# Nanobody replacements against a DUF7793 domain-containing protein

The target is a DUF7793 domain-containing protein from a Flavobacteriales bacterium.

Target sequence: MTTELREIKTSAAILTRIRPGFLEAHYIGGAVLNTTTLAEVQKARRAVMGNAPYSLLSFIPEDVDYAMSAMNVDHLATDREEGALQAIAVVAHANMMEMILKLYFSNHPQLERIKVTPSEKEAREWLEEQMEELGQTGN

Starting nanobody, numbered sequentially rather than by an antibody scheme: EVQLVESGGGLVQPGRSLTLSCAASGFTVGDYIMGWYRQAPGKQRELVAAIYGGNIVYADSVKGRFTISRDNAKNSIYLQMNSLRPEDTALYYCAALAYSSTRAYWGQGTQVTVSS

The two are predicted to dock like this:
């Protein structure tokens, strides 16, 4: 198939390329973030964005759960090493999920440009600033 | 200026217990996400337990055996480790992360060795 993919649904998330260089991931209510489901999401990011540089905005609703096994795997390593993933903002509404994600990012090789917040407005504004600095601006 | 000092590690037999302590200075433990991580030789550093406000998380491998606690008056956190197994052998680190940041402070670690 020669058609460029713009959206992929996995068991845990729907990934949509909003524009060149900008990907949104919307996690599905009731999903569990574990080694398997996060690996599926990583493959979907690669399928939608390829090796082109991009920024990621993820939304994790309150009823998404986690498995502690996911904390020990760097799910972003390939994207960072290839230089594709440049910035990430995560909207995490539950305090427990926000805590878990902050612990995750503190324990793995970091992008310089990471934001975890319960506020969609803060996440979007921050990420737009990052994309402007990176030259990833679009319409 | 931020310091984390771990203590309580040692050599113990399987099935026994240890309590690790982490004394913090330069900040108030109640204002930070406080956690215990461990790293065995040749393995990635992994989260063992963390506490922030009323929220506590444990690694699946330690649930039911390990308990994290915080004493705000002593500005310290603890890890009670029961039913120790050889697989728990690792260098244990105390970590502190401001809730507003993804960057953490780390202690130097305390060694726990579980061996017959």
């Amino acid at each position: 198939m020669t058609t460029e993919l713009r959206e992929i649904k996995t068991s845990a998330a729907i990934l949509t390329r909003i524009r060149p260089g900008f990907l949104e991931a919307h996690y599905i209510g009731g999903a569990v973030l574990n080694t398997t489901t996060l690996a599926e999401v990583q493959k979907a990011r690669r399928a939608v964005m390829g090796n082109a540089p991009y920024s990621l905005l993820s939304f994790i609703p309150e009823d998404v759960d986690y498995a502690m096994s996911a904390m020990n795997v760097d799910h972003l390593a390939t994207d960072r090493e290839e230089g594709a993933l440049q910035a990430i903002a995560v909207v995490a509404h539950a305090n427990m999920m926000e805590m878990i994600l902050k612990l995750y990012f503190s324990n793995h090789p970091q992008l310089e440009r990471i934001k975890v917040t319960p506020s969609e407005k803060e996440a979007r504004e921050w990420l737009e600033e990052q994309m402007e600095e990176l030259g990833q601006t679009g319409n | 200026e931020v310091q984390l000092v771990e203590s309580g590690g040692g050599l113990v037999q399987p099935g026994r217990s240890l309590t690790l302590s982490c004394a913090a200075s330069g900040f108030t433990v109640g204002d930070y996400i406080m956690g215990w991580y461990r790293q065995a030789p040749g393995k990635q550093r992994e989260l063992v337990a963390a506490i922030y406000g009323g929220n506590i998380v444990y690694a699946d491998s330690v649930k039911g055996r390990f308990t994290i606690s915080r004493d705000n008056a002593k500005n310290s956190i603890y890890l009670q480790m029961n039913s120790l197994r050889p697989e728990d052998t690792a260098l244990y680190y105390c970590a502190a992360l401001a809730y507003s940041s993804t960057r953490a402070y780390w202690g130097q670690g305390t060694q726990v060795t579980v061996s017959s």

All structures and binding effects here are computed, not measured.

## The CDR loops and the target helix around Met99 and Lys102

Round 1 makes Tyr99Asp in the binder's CDR3. The tyrosine lies against target Glu98 and hydrogen-bonds to it, while its backbone bonds to target Lys102. Modelling the replacement suggests much poorer binding, so the starting design remains the reference. The variant cannot be placed reliably, but trading a partner of Glu98 for a like charge is a plausible cause.

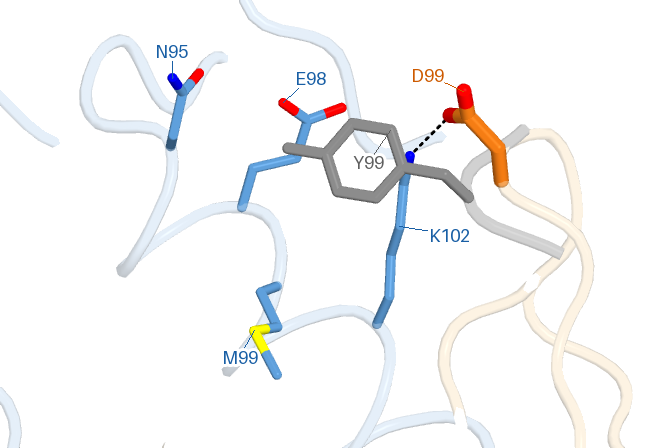
Tyr99Asp, with the old side chain gray, the new one orange, and target Asn95, Glu98, Met99 and Lys102 blue. In every panel, a dashed line is a polar contact in that particular model; the text counts only contacts that most of the models share.

Round 2 pairs Ile33Leu in CDR1 with Ser100Arg in CDR3. The isoleucine rests against target Met99, Lys102 and Leu103, and the serine only grazes Lys102. Following these replacements, the binder is predicted to bind far more weakly, and both are dropped. No dependable pose emerges. Leucine's different branching may fit badly, or arginine may repel the lysine, but the two effects cannot be separated.

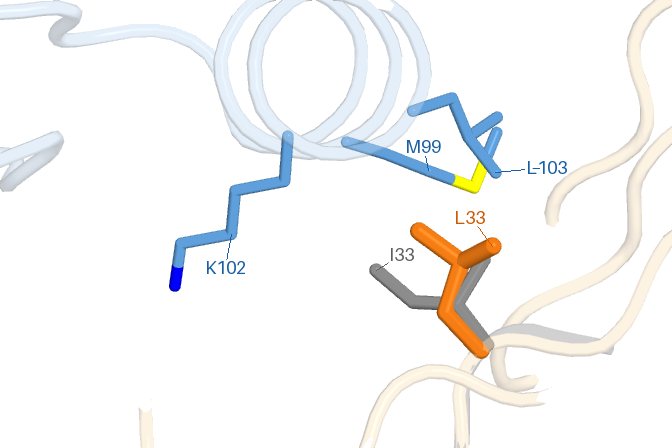
Ile33Leu, overlaid on the reference pose, with target Met99, Lys102 and Leu103.

Round 3 tries Asn55Ser in CDR2, where the asparagine touches target Met96 and Met99. For predicted binding, this is strongly detrimental, and the reference stands. The new contacts are uncertain, though serine may be too short to cover the methionines.

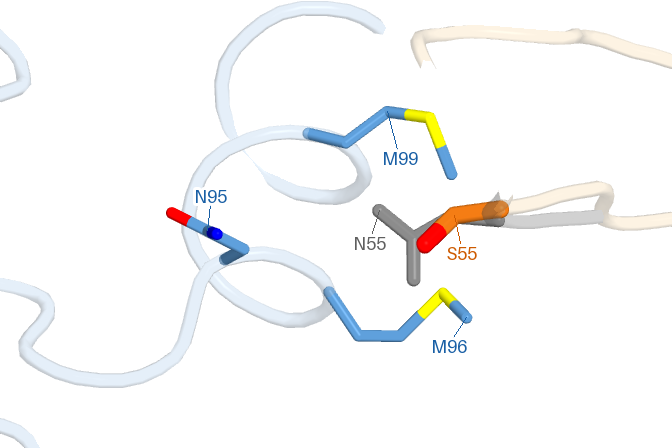
Asn55Ser beside target Asn95, Met96 and Met99.

Round 4 combines Ala59Arg in CDR2 with Arg103Asp in CDR3. The old residues just brush target Met68 and Glu112, respectively. In summary, the pair is a large predicted setback and is discarded. With no trustworthy pose, I can only suggest that arginine crowds position 59, or that reversing the charge near target Glu112 turns attraction into repulsion.

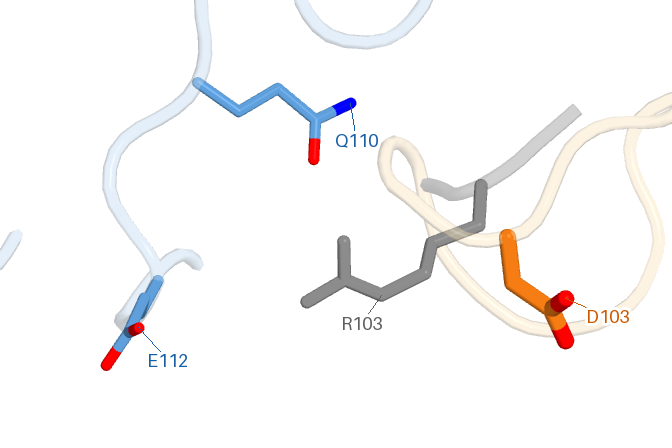
Arg103Asp, overlaid on the reference pose, with target Gln110 and Glu112.

Round 5 examines Tyr52Val, replacing a CDR2 ring that leans on target Met99. Computed binding is greatly diminished, so the tyrosine stays. The variant's placement is unresolved. Aromatic rings pair well with methionine, and a short, branched valine probably cannot supply the same surface.

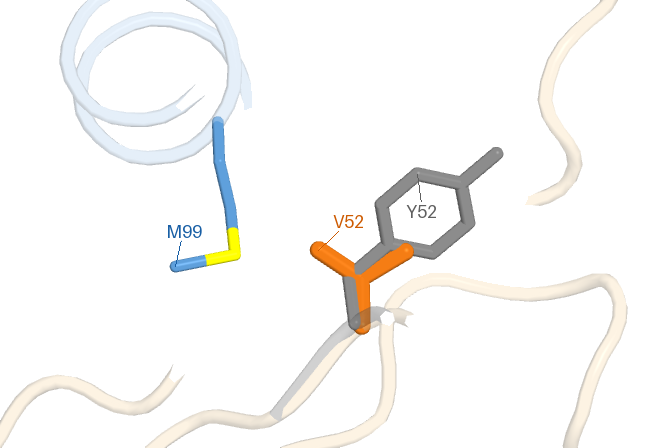
Tyr52Val, overlaid on the reference pose, with target Met99.

Round 6 makes Leu97Asp in CDR3, where the leucine sits against target Lys102. With this replacement present, the binder's hold is expected to loosen sharply, and it is not kept. A salt bridge might seem possible, but no reliable pose supports one. Much of a lysine is hydrocarbon, and burying a carboxylate beside that stretch is probably costly.

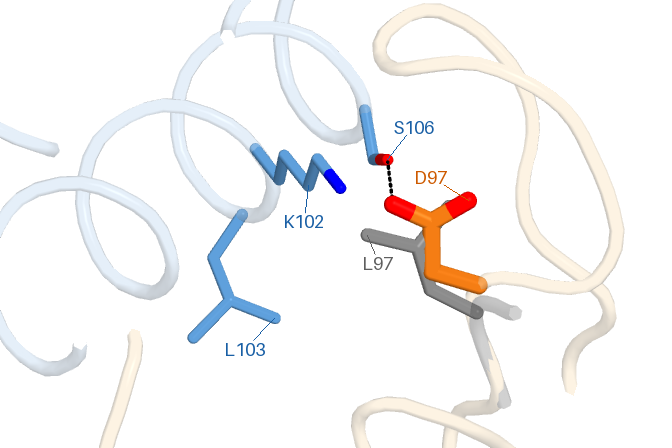
Leu97Asp beside target Lys102, Leu103 and Ser106.

Round 7 tries Ser100Trp, at a binder serine that scarcely reaches target Lys102. The calculation suggests poorer binding, though the drop is smaller than in the preceding rounds, and the reference is unchanged. The contacts cannot be read with confidence; the indole may be too bulky for this part of the loop.

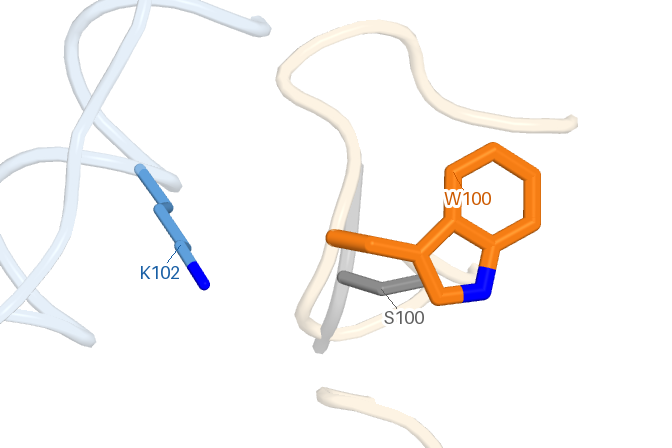
Ser100Trp beside target Lys102.

Round 8 moves along CDR3 to Ser101Tyr, another serine in marginal contact with target Lys102. After the replacement, the modelled binder binds much more weakly, so serine is retained. No convincing pose explains this. One possibility is that the serine helps set the loop's shape.

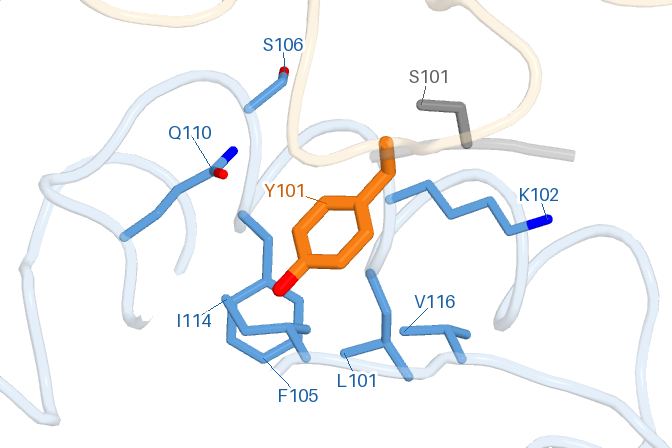
Ser101Tyr, overlaid on the reference pose, with target residues including Lys102, Phe105, Ser106 and Gln110.

## The methionine patch and the loops around it

Round 9 joins Tyr52Trp with Leu97Thr. The tyrosine contacts target Met99, and the leucine target Lys102. For predicted binding, the pair is roughly neutral, and the starting design is still the reference.

Binder Trp52 spans target Met96 and Met99, whereas Thr97 only skims target Ser106. Binder Tyr99 picks up target Met99, and binder Thr102 forms a backbone-to-backbone hydrogen bond with Ser106. In exchange, binder Tyr37 loses its bond to the backbone of target Leu103, and binder Asn55 and Val57 leave Met99. The gains and losses appear to cancel.

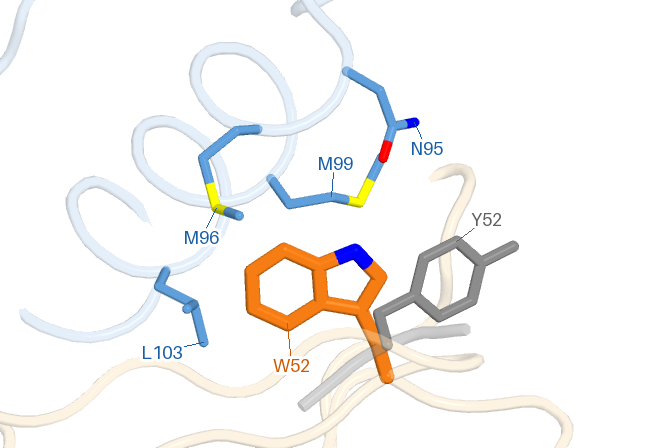
Tyr52Trp with target Asn95, Met96, Met99 and Leu103.

Round 10 makes Gly30Ser in CDR1 and Ser101Ala in CDR3. The glycine has no consistent target contact, and the serine lightly touches target Lys102. The computed verdict is a major setback, and neither is kept. There is no reliable pose to explain it. Losing the glycine's flexibility or the serine's hydroxyl could reshape a loop, and the latter would also fit round 8.

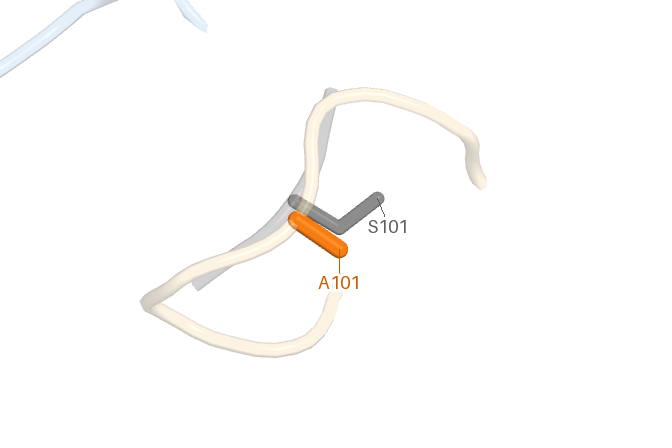
Ser101Ala, with no target residue near enough to be drawn.

Round 11 examines Ile51Val, Tyr52Trp and Ala104Lys together. The tyrosine rests on target Met99, which the isoleucine only grazes, and the alanine brushes target Ser106. Predicted binding is diminished, leaving the reference in place. The pose is uncertain. Since Trp52 is tolerated in round 9, I would suspect one of its companions, perhaps the long, charged lysine, but nothing isolates it.

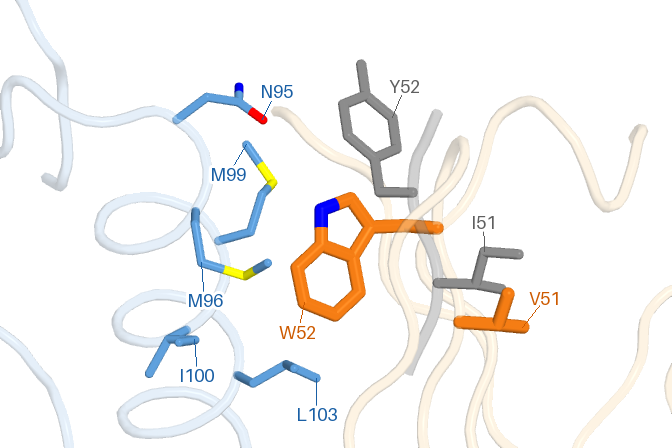
Tyr52Trp and Ile51Val with target Asn95, Met96, Met99, Ile100 and Leu103.

Round 12 combines Tyr52Trp, Asn55Asp and Ser100Thr. The tyrosine touches target Met99, the asparagine touches both Met96 and Met99, and the serine just reaches target Lys102. Provided all three replacements are present, the binder's hold is expected to tighten, and this design becomes the reference.

Binder Trp52 now covers target Glu98 and Met99, Asp55 keeps only Met96, and Thr100 has no lasting contact. Framework Leu47 also gains contact with target Leu103. The broader ring may improve packing while aspartate preserves asparagine's shape, but the credit belongs to the set.

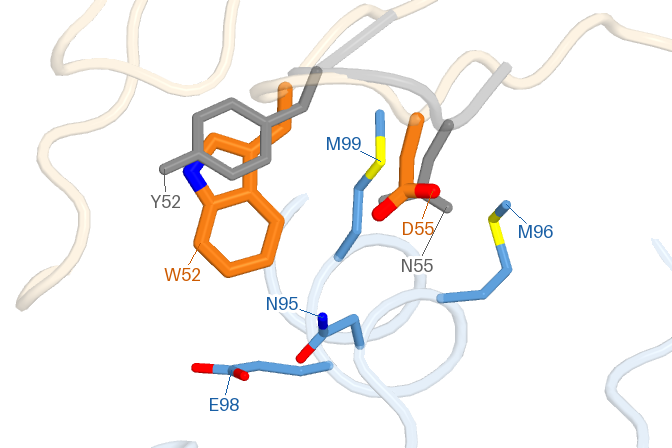
Asn55Asp and Tyr52Trp with target Asn95, Met96, Glu98 and Met99.

## The rim near target Asn95 and Glu98

Round 13 applies Tyr99Asp to the new reference, in which the tyrosine's only steady contact is a backbone hydrogen bond to target Lys102. Modelling it suggests better binding, and it is carried forward.

Binder Asp99 keeps that bond, although binder Thr102 loses its backbone bond to target Gln110. The contrast with round 1 probably reflects context: the ring no longer engages target Glu98, so removing it costs less. The contacts do not explain the gain itself, though attraction to Lys102 could contribute.

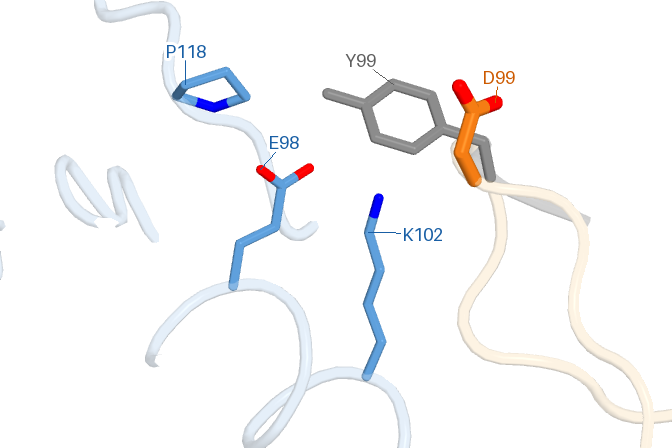
Tyr99Asp with target Glu98, Lys102 and Pro118.

Round 14 pairs Asp55Tyr with Ala104Gly. The aspartate lies against target Met96, and the alanine is at the edge of target Ser106. Following these replacements, the binder is predicted to bind far more weakly, so the round 13 design remains the reference.

Binder Tyr55 keeps Met96 and adds packing and a hydrogen bond with target Asn95, while Gly104 makes no stable contact. Elsewhere, framework Glu46 loses its bond to target Asn72, and binder Leu97 and Asp99 both let go of target Lys102. The bulky ring may shift the binder, or glycine may loosen CDR3, outweighing the local gain.

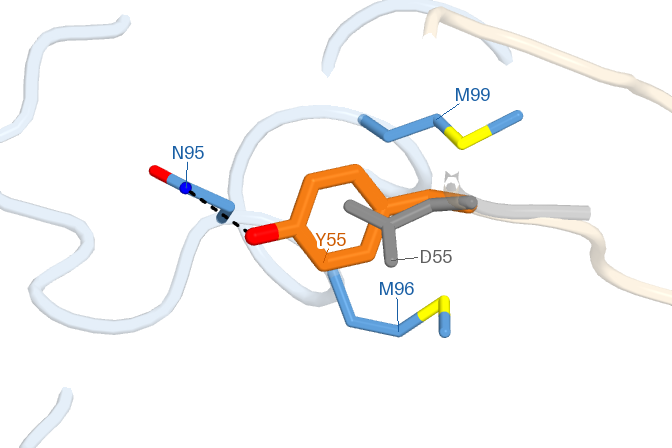
Asp55Tyr with target Asn95, Met96 and Met99.

Round 15 makes Ile51Val and Gly54Glu in CDR2. The isoleucine grazes target Met99, and the glycine has no persistent partner. For predicted binding, the pair is beneficial, and both join the reference. Binder Val51 still only grazes Met99 and Glu54 finds no steady partner, so direct contacts do not account for the result. Loop shape or overall charge might.

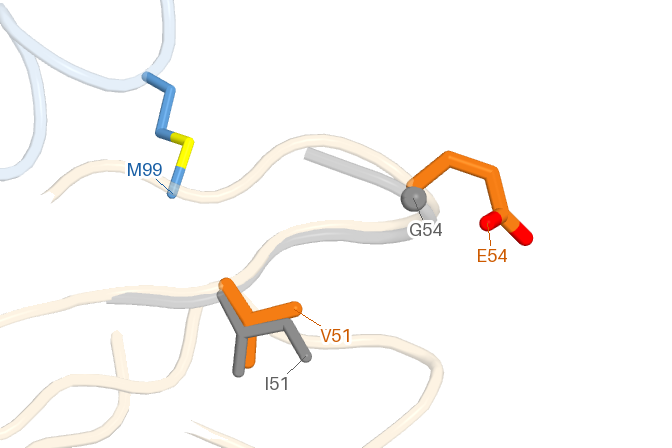
Ile51Val and Gly54Glu with target Met99.

## The whole interface

The best design comes from round 15 and carries Ile51Val, Tyr52Trp, Gly54Glu, Asn55Asp, Tyr99Asp and Ser100Thr. It is predicted to bind far better than the start, with a confidently modelled interface.

Final sequence: EVQLVESGGGLVQPGRSLTLSCAASGFTVGDYIMGWYRQAPGKQRELVAAVWGEDIVYADSVKGRFTISRDNAKNSIYLQMNSLRPEDTALYYCAALADTSTRAYWGQGTQVTVSS

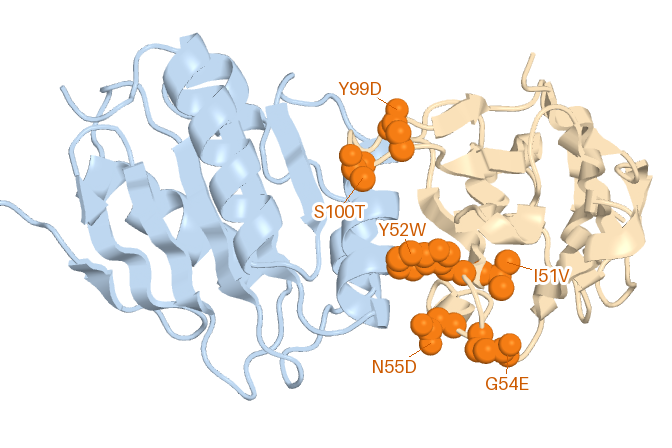
The final complex, with the target pale blue, the binder pale orange, and side chains that differ from the start as orange spheres.

The predictions favor hydrophobic cover for the target's helical face from Met96 to Ser106. Binder Ile33 meets target Met99, Lys102 and Leu103, and binder Leu97 meets Lys102, Leu103 and Ser106. Binder Ala50 rests on Leu103, Val57 on target Met96 and Ile100, and Thr102 on target Lys102 and Phe105. Binder position 52 appears to need an aromatic ring over Met99, and position 55 does best with a compact asparagine or aspartate beside Met96.

The framework contributes too, although no round tests alternatives there. Its Tyr37 hydrogen-bonds to target Ser106 and the Leu103 backbone, Arg45 to target Asn107, and Glu46 to target Asn72, while Leu47 covers target Met71 and Leu103.

The favored design has acidic residues at binder positions 54, 55 and 99, but Asp99 is predicted to help only with the round 12 replacements in place. The predictions argue against aspartate at 97, valine at 52, serine at 55 and bulky rings at 100 or 101; they favor a small hydroxyl side chain at 100 and keeping Ser101. Every variant that introduces arginine or lysine also fares worse, though always alongside other replacements, so avoiding added positive charge is a more tentative lesson.